The target is an MmcQ/YjbR family DNA-binding protein.

Target sequence: MNAKDFRRIALRMEGAEEGSHMGAVDFRVGGRIFATLAHEKEGYGNLMLTPEQQAAFVAELPEVFLPVHGGWGKNGATHVRLAIVTEDVLEGALRTAWKLRIEKSSKTGKKVSMKKGGLRKARTRQKPMMDCLP

Starting nanobody (the binder, numbered sequentially along the chain): DVQLVESGGGLVQPGGSLRLSCAASGDISKISFMGWYRQAPGKQRELVATINEDGGALYADSVKGRFTISRDNAKNTVYLQMNSLRPEDTAVYYCNALRLLGGLNPRRYWGQGTLVTVSS

This is the structural model for those sequences.
């Protein structure tokens, strides 16, 4: 697959919007980045996953997935090898990253993401470090 | 069930060439990747090269520019052309096929291995 395919599939996710971060294409839902093309030149798409999700993806398909180098990788940022990934795998991986953001971005309704420390809104939390991800 | 049969291993001098073949048979539908791993004595098995059904290929850094993977989908056969062979390429080479049964549900199949020895 290629960057056009990554973009097409990322925008298939409900409420997904294309944006730009540090001069690179990104994909957002609820104002939060779930995927980027910051490493397209190296042949990668990037996914914003949890460390647990990253570990599972890398263990199952090490040919396709690898951690982003450095601190971003330690926080779950994960490369997808575009040249080798298939559409079914890519869609499943992008949906996983998208779902993580949907669960965090919900403020009301039946999406009950937070009960710890009362009803503190994300507005009072420190700025998410993932807004600066590749 | 998928069965994989490797061929083409042997003894070769440094700088020589070999061509490995692997034919898949049985339930060969939805084979998304075919490729080669190798294992030297006392070492862990490592990826050498893999190719998807569309011809997208991935190589280990240690073999880039020397090895070429190709796939004949009509024959369900994968080939590894190994050029400029070095003593450190000495290993048992295993064919691998990966069936994707929807989403991230891989099924891996292995051949019996073929020995490649690079020695003067």
């Amino acid at each position: 697959m290629n960057a056009k395919d990554f973009r097409r599939i990322a925008l298939r996710m409900e409420g997904a919007e294309e944006g730009s971060h540090m001069g690179a294409v990104d994909f957002r839902v609820g104002g939060r980045i779930f995927a980027t093309l910051a490493h397209e030149k190296e042949g990668y798409g990037n996914l914003m996953l949890t460390p647990e999700q990253q570990a599972a993806f890398v263990a199952e398909l090490p040919e396709v997935f690898l951690p982003v180098h450095g601190g971003w990788g330690k926080n779950g940022a994960t490369h997808v090898r575009l040249a080798i990934v298939t559409e079914d795998v890519l869609e499943g991986a992008l949906r996983t990253a998208w779902k993580l953001r949907i669960e965090k971005s919900s403020k009301t309704g039946k999406k009950v993401s937070m009960k710890k420390g009362g009803l503190r809104k994300a507005r009072t939390r420190q700025k998410p470090m993932m807004d600066c991800l590749p | 069930d998928v069965q994989l049969v490797e061929s083409g291993g042997g003894l070769v001098q440094p700088g020589g060439s070999l061509r490995l073949s692997c034919a898949a048979s049985g339930d060969i539908s939805k084979i998304s990747f075919m490729g080669w791993y190798r294992q030297a004595p006392g070492k862990q098995r490592e990826l050498v090269a893999t190719i998807n059904e569309d011809g997208g290929a991935l190589y280990a850094d240690s073999v880039k520019g020397r090895f070429t993977i190709s796939r004949d989908n009509a024959k369900n056969t994968v080939y590894l052309q190994m050029n400029s062979l070095r003593p450190e390429d000495t290993a048992v080479y295993y064919c691998n096929a990966l069936r994707l049964l929807g989403g991230l549900n891989p099924r891996r199949y292995w051949g019996q291995g073929t020995l490649v020895t690079v020695s003067s």

All structures and changes in binding described here were predicted by computation, not observed in experiments.

## Variant 1: L104V

The binder's L104, in CDR3, was replaced with valine. The leucine had rested against the target's F57, L61 and V89. L104V appeared detrimental to predicted binding, and the starting sequence remained the working design. The variant had no reliable docked position. Valine is a carbon shorter and may not have reached far enough into this hydrophobic patch.

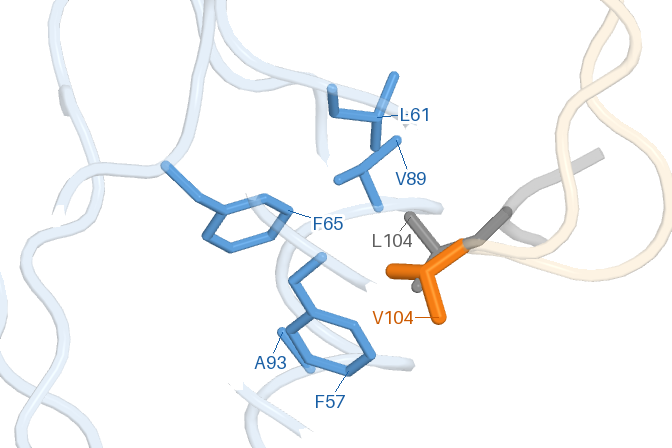
L104V near target F57, L61 and V89, with the old side chain in gray, the new one in orange and target residues in blue. Dashes in these pictures mark polar contacts in a single prediction; the text counts only contacts that most of the models share.

## Variant 2: L58Q

In CDR2, the binder's L58 lay against target E63 and R81. With L58Q, the binder was predicted to rank below the working design, so leucine stayed. No dependable model of the complex emerged. Although both neighbors are charged, their side chains have nonpolar stems, which probably suited leucine better than a flexible polar amide.

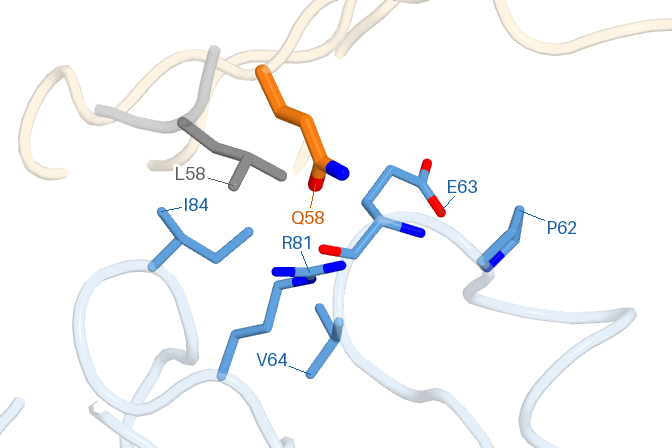
L58Q with target E63, R81 and I84.

## Variant 3: L98F

L98F replaced a CDR3 leucine that only grazed target L61. The expected effect on affinity was detrimental, and the replacement was dropped. The variant's placement on the target was uncertain. The sparse original contact explains little, though a rigid aromatic ring may have been too bulky here.

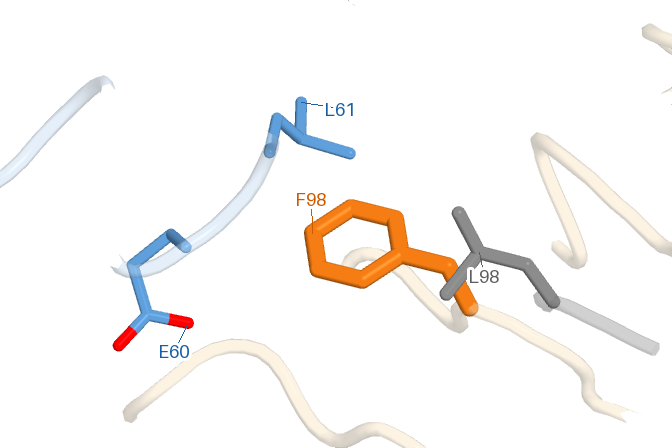
L98F beside target E60 and L61.

## Variant 4: I28V, F33Y and R99K

Three binder residues changed together: I28V and F33Y in CDR1, and R99K in CDR3. F33 had leaned on target I84, while I28 and R99 made no lasting contact. The combination appeared beneficial to predicted binding and became the working design.

Y33 packed against target V64, I84 and T86 and hydrogen-bonded to the backbone of I84 and T86. V28 and K99 still had no consistent contact. Elsewhere in the binder, L98 settled against target L61, L100 met target V89, and R108 gained a hydrogen bond to the backbone of target E60. Tyrosine offers a plausible explanation, since it keeps the ring and adds a hydroxyl that can bond to an exposed loop backbone, but this variant could not separate the three replacements.

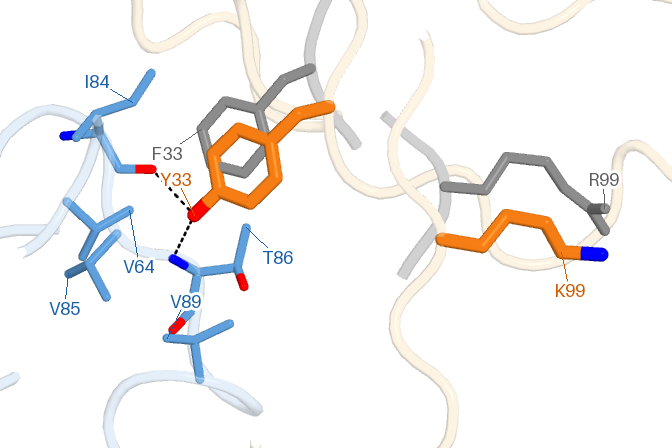
F33Y and R99K, with target V64, I84, T86 and V89.

## Variant 5: L58K

L58K put lysine in place of a binder leucine that now touched target E63, R81 and I84. With it, the binder was predicted to rank far below the working design, which was retained. The complex could not be modelled with confidence. Lysine might have paired with target E63, but it also brought positive charge near R81 and removed a compact hydrophobic partner for I84, and those costs probably dominated.

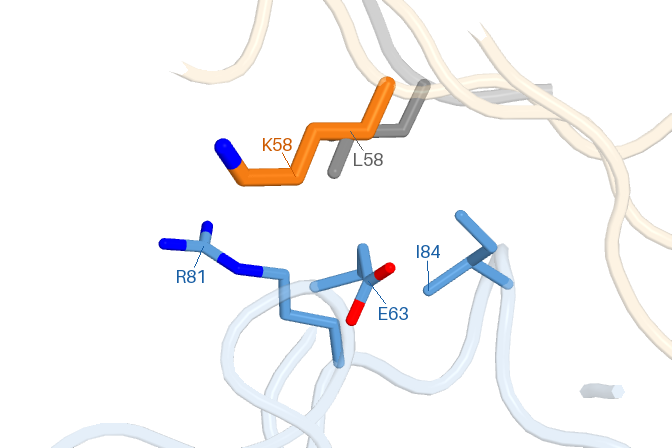
L58K among target E63, R81 and I84.

## Variant 6: L104V

L104V was tried in the new background, where the binder's leucine contacted target F57, F65 and V89. The computed effect on affinity was detrimental, and leucine was kept. V104 made no persistent contact with the target, consistent with the shorter side chain falling short of the patch in this version of the binder.

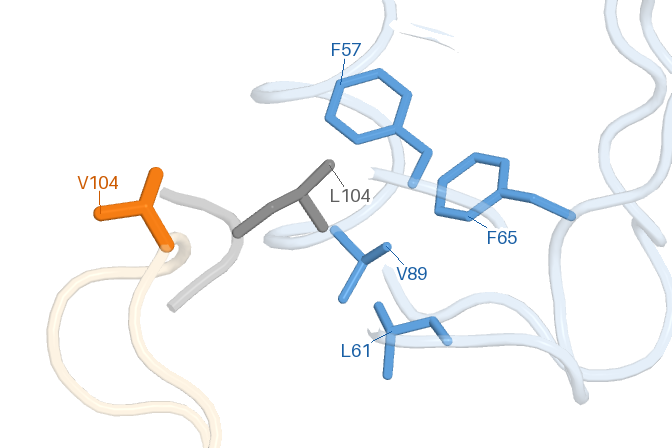
L104V facing target F57, F65 and V89.

## Variant 7: N52D

The binder's N52, in CDR2, hydrogen-bonded to the backbone of target I84 and lay against T86. N52D appeared strongly detrimental to predicted binding and was discarded. No trustworthy binding arrangement was found. Aspartate has nearly the shape of asparagine, but it is charged and cannot donate a hydrogen bond. A carboxylate was probably costly to bury against backbone carbonyls and the nonpolar I84 side chain.

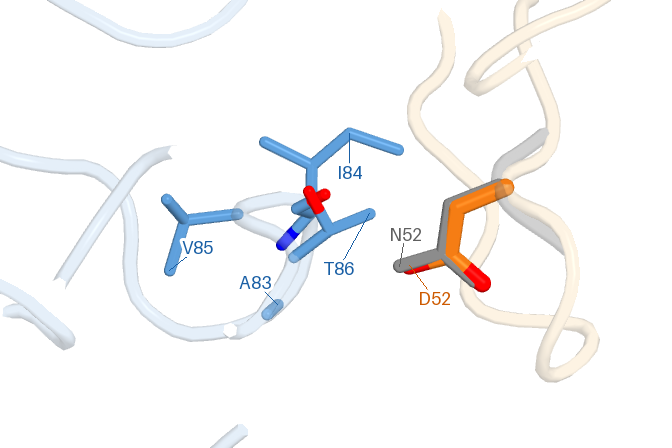
N52D laid onto the earlier design's pose, with target A83, I84 and T86.

## Variant 8: N52E

N52E replaced the same binder asparagine, with its contacts to the target's I84 backbone and T86. With glutamate, the binder was predicted to rank far below the working design, and N52 stayed. Docking was again uncertain. The extra length offered no rescue, which suggested that negative charge was the shared problem.

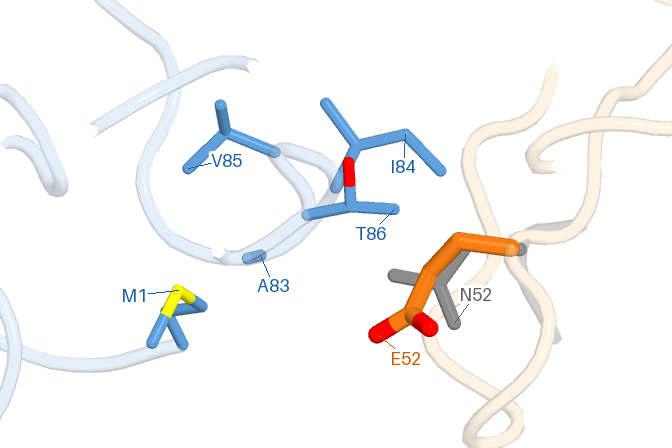
N52E near target A83, I84, V85 and T86.

## Variant 9: P106T

The binder's P106, in CDR3, rested on target E60 and was replaced with threonine. The expected effect on affinity was beneficial, and P106T entered the working design. T106 hydrogen-bonded to target E60 through both its backbone and its side chain, and it packed against L61. Proline has neither a backbone NH nor a hydroxyl. Threonine supplies both, along with a methyl group, which probably made it a good match for an acidic residue next to a leucine.

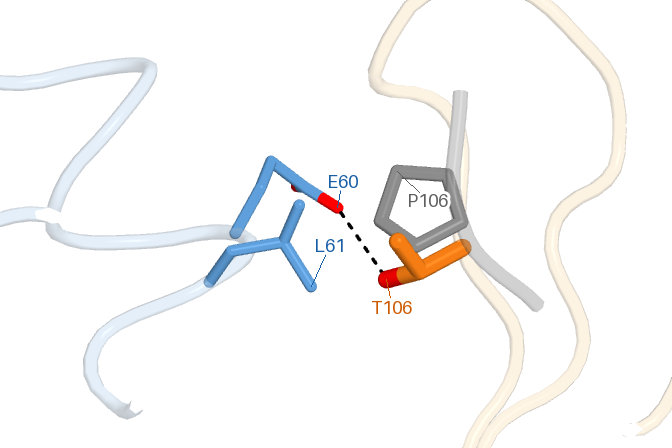
P106T with target E60 and L61.

## Variant 10: I51L and R108A

I51L in CDR2 was combined with R108A in CDR3. The binder's I51 only brushed target I84, whereas R108 formed a salt bridge with target E63 and a hydrogen bond to the E60 backbone. The pair appeared strongly detrimental to predicted binding, and neither was kept. The variant lacked a convincing bound structure. Alanine can make neither of the arginine's polar interactions, so R108A was the likelier cause, although I51L may have contributed.

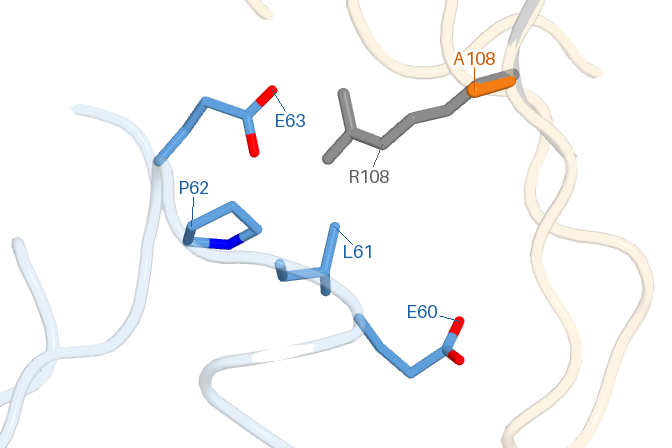
R108A laid onto the earlier design's pose, beside target E60, L61, P62 and E63.

## Variant 11: T50H

The binder's T50, in CDR2, sat against target E63 and I84. With T50H, the binder was predicted to rank below the working design, so threonine remained. H50 kept the contact with E63 but lost I84. The larger, flat imidazole may have fitted between the two less well than a small branched side chain.

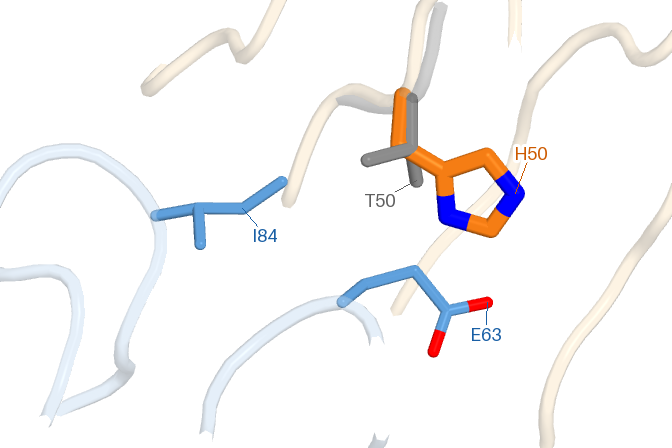
T50H with target E63 and I84.

## Variant 12: L98R

L98R introduced arginine where the binder's leucine lay against target L61. The computed effect on affinity was strongly detrimental, and the working design was unchanged.

R98 still touched target L61, and it formed a salt bridge with E63 and a hydrogen bond to the E60 backbone. However, the binder's R108 lost those same two polar interactions. The new arginine seemed to displace the existing one, crowding positive charge into the site without gaining a new partner.

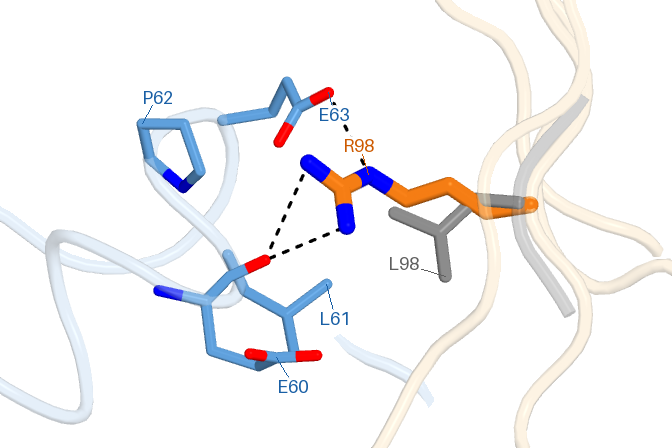
L98R next to target E60, L61 and E63.

## Variant 13: L104F and T106M

L104F and T106M changed two CDR3 residues. The binder's L104 had contacted target F57, while T106 hydrogen-bonded to target E60 and touched L61. Together they appeared detrimental to predicted binding and were not carried forward.

F104 spread across target F57, F65, G92 and A93. M106 lay against E60 and L61 but made no hydrogen bonds to them. Losing those bonds may have outweighed the broader hydrophobic contact, though neither replacement was tested alone.

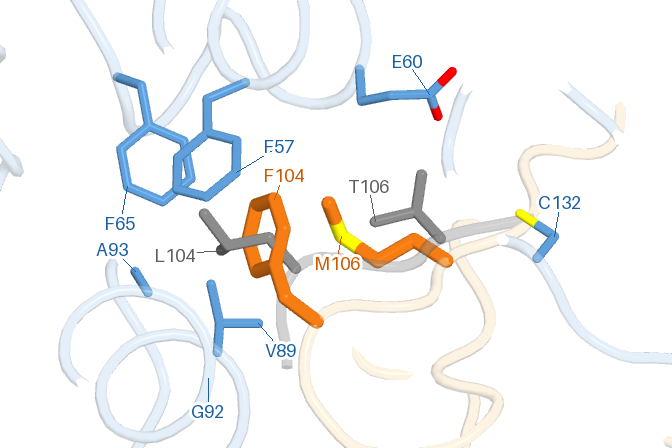
L104F and T106M, with the old binder laid onto the new pose, near target F57, E60, F65, G92 and A93.

## Variant 14: L98I

L98I exchanged the binder leucine that packed against target L61 for its isomer. With isoleucine, the binder was predicted to rank above the working design, and the variant took its place. I98 made only a glancing contact with target E63, so the contacts did not explain the gain. Branching closer to the backbone may have steadied the base of CDR3 without the bulk of phenylalanine or the charge of arginine.

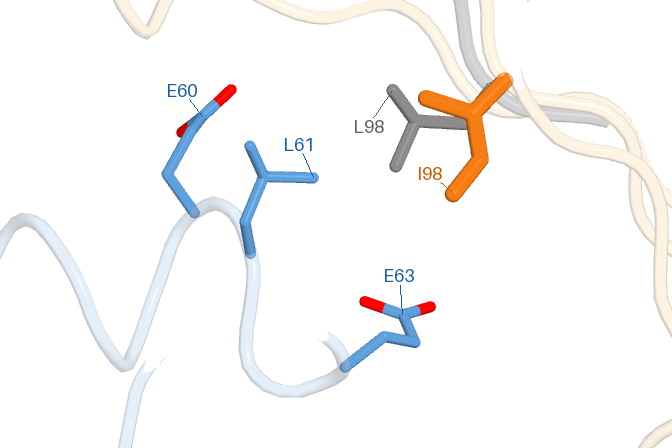
L98I with target E60, L61 and E63.

## Variant 15: N52V and A57T

N52V and A57T were made together in CDR2. The binder's N52 had hydrogen-bonded to the backbone of target I84, and A57 lightly touched target A83 and I84. The expected effect on affinity was beneficial, and both joined the working design.

V52 packed against target I84, while T57 stayed as peripheral as the alanine. The binder's L100 gained contact with target T86, and L104 with target E60. In exchange, Y33 lost its hydrogen bond to the target's T86 backbone, T50 lost target I84, and L104 lost target F65. The hydrogen bond at position 52 was thus dispensable here. Given the aspartate and glutamate results, a small uncharged residue probably mattered more, although the gain could not be assigned to valine alone.

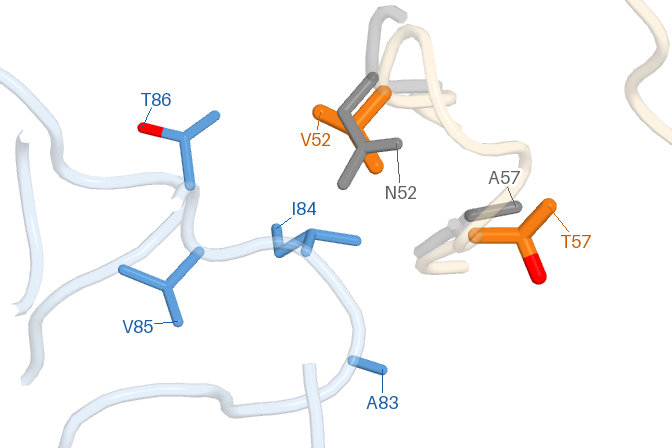
N52V and A57T along target A83, I84, V85 and T86.

## Variant 16: Y33F

Y33F removed the hydroxyl from a binder residue that contacted target V64, I84 and T86 and hydrogen-bonded to the I84 backbone. It appeared detrimental to predicted binding, and tyrosine was retained. The binder docked differently, with F33 against target A56, F57 and E60. Because only the hydroxyl had changed, its hydrogen bond probably helped fix the binder's orientation. This also supported a role for F33Y in variant 4.

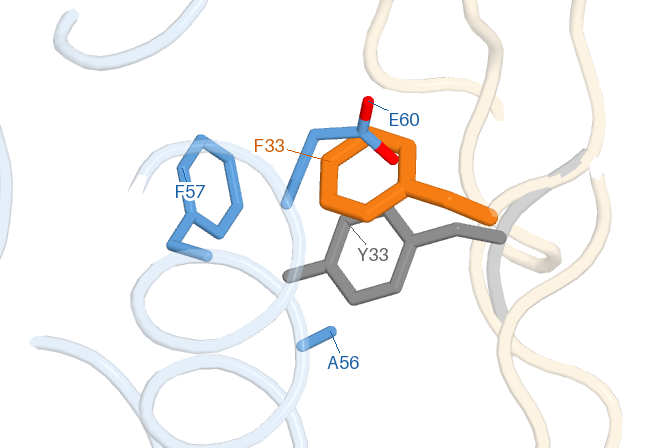
Y33F, with the old binder laid onto the new pose, near target A56, F57 and E60.

## Variant 17: L58Y

L58Y placed tyrosine where the binder's leucine touched target R81 and I84. With it, the binder was predicted to rank alongside the working design, which kept its leucine. Y58 preserved both contacts and added a hydrogen bond to R81, without a clear net benefit. Unlike glutamine or lysine, tyrosine offers a broad nonpolar face, which was probably the feature this position needed.

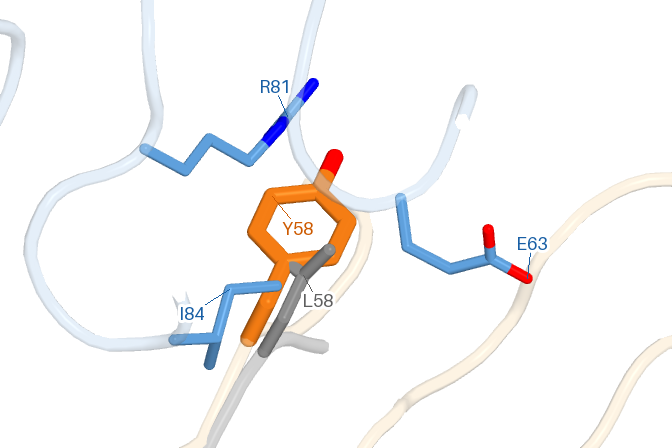
L58Y with target E63, R81 and I84.

## Variant 18: L58Y, G103V and L104V

L58Y was combined with G103V and L104V in CDR3. The binder's L58 had touched target R81 and I84, G103 had no stable contact, and L104 lay against target F57 and E60. No effect on affinity was expected from the combination, and it was not adopted.

Y58 again kept its packing and hydrogen-bonded to target R81. V103 reached target G92, and V104 retained F57 and E60. Valine at 104 was tolerated here, unlike in variants 1 and 6. The neighboring valine may have compensated, or the leucine's reach may have mattered less once it no longer touched target F65 and V89.

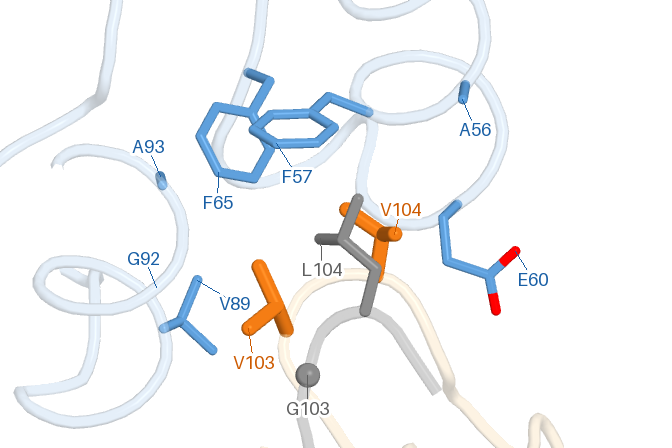
L104V and G103V near target F57, E60, V89 and G92.

## The resulting design

The best design overall was variant 15, carrying I28V, F33Y, N52V, A57T, L98I, R99K and P106T. It was predicted to bind far better than the starting nanobody, and its interface was modelled with confidence.

Its sequence: DVQLVESGGGLVQPGGSLRLSCAASGDVSKISYMGWYRQAPGKQRELVATIVEDGGTLYADSVKGRFTISRDNAKNTVYLQMNSLRPEDTAVYYCNAIKLLGGLNTRRYWGQGTLVTVSS

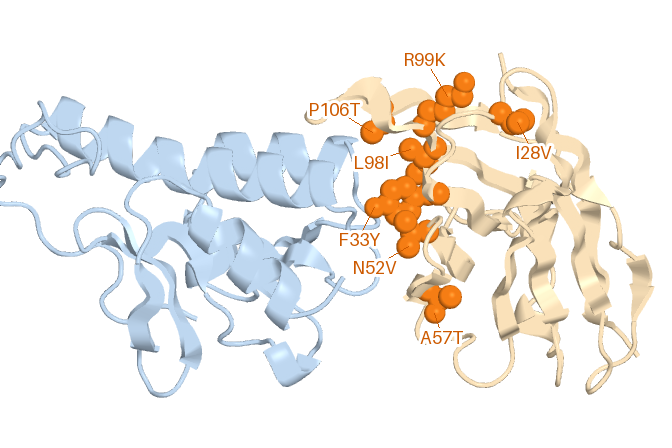
The whole final complex, with the target in pale blue, the binder in pale orange and side chains that differ from the start as orange spheres.

## What the target wants from a binder

The predictions favored hydrogen-bonding partners for the target's acidic E60 and E63. The binder's T106 bonded to E60, R108 linked the E60 backbone with E63, and the framework residue Y37, which was never varied, also bonded to E63.

Along the target loop containing I84 and T86, they favored tyrosine at binder position 33 for both packing and a backbone hydrogen bond. Around it, they preferred threonine to histidine at 50, a small uncharged residue such as valine at 52, and leucine or tyrosine at 58, facing target R81 and I84.

The target's hydrophobic F57, L61 and V89 were best served by aliphatic CDR3 residues. In the final model, the binder's I98 lay against L61, L100 against T86 and V89, and L104 against F57 and E60. Leucine was the most dependable choice at 104.

The predictions argued against acids at binder position 52, glutamine or lysine at 58, phenylalanine or a competing arginine at 98, and loss of the hydroxyl at 33. Variants that gave up the polar side chains at 106 or 108 also fared worse, though each carried a second replacement. Extra contacts did not reliably improve predicted binding, especially when they came at the cost of existing hydrogen bonds.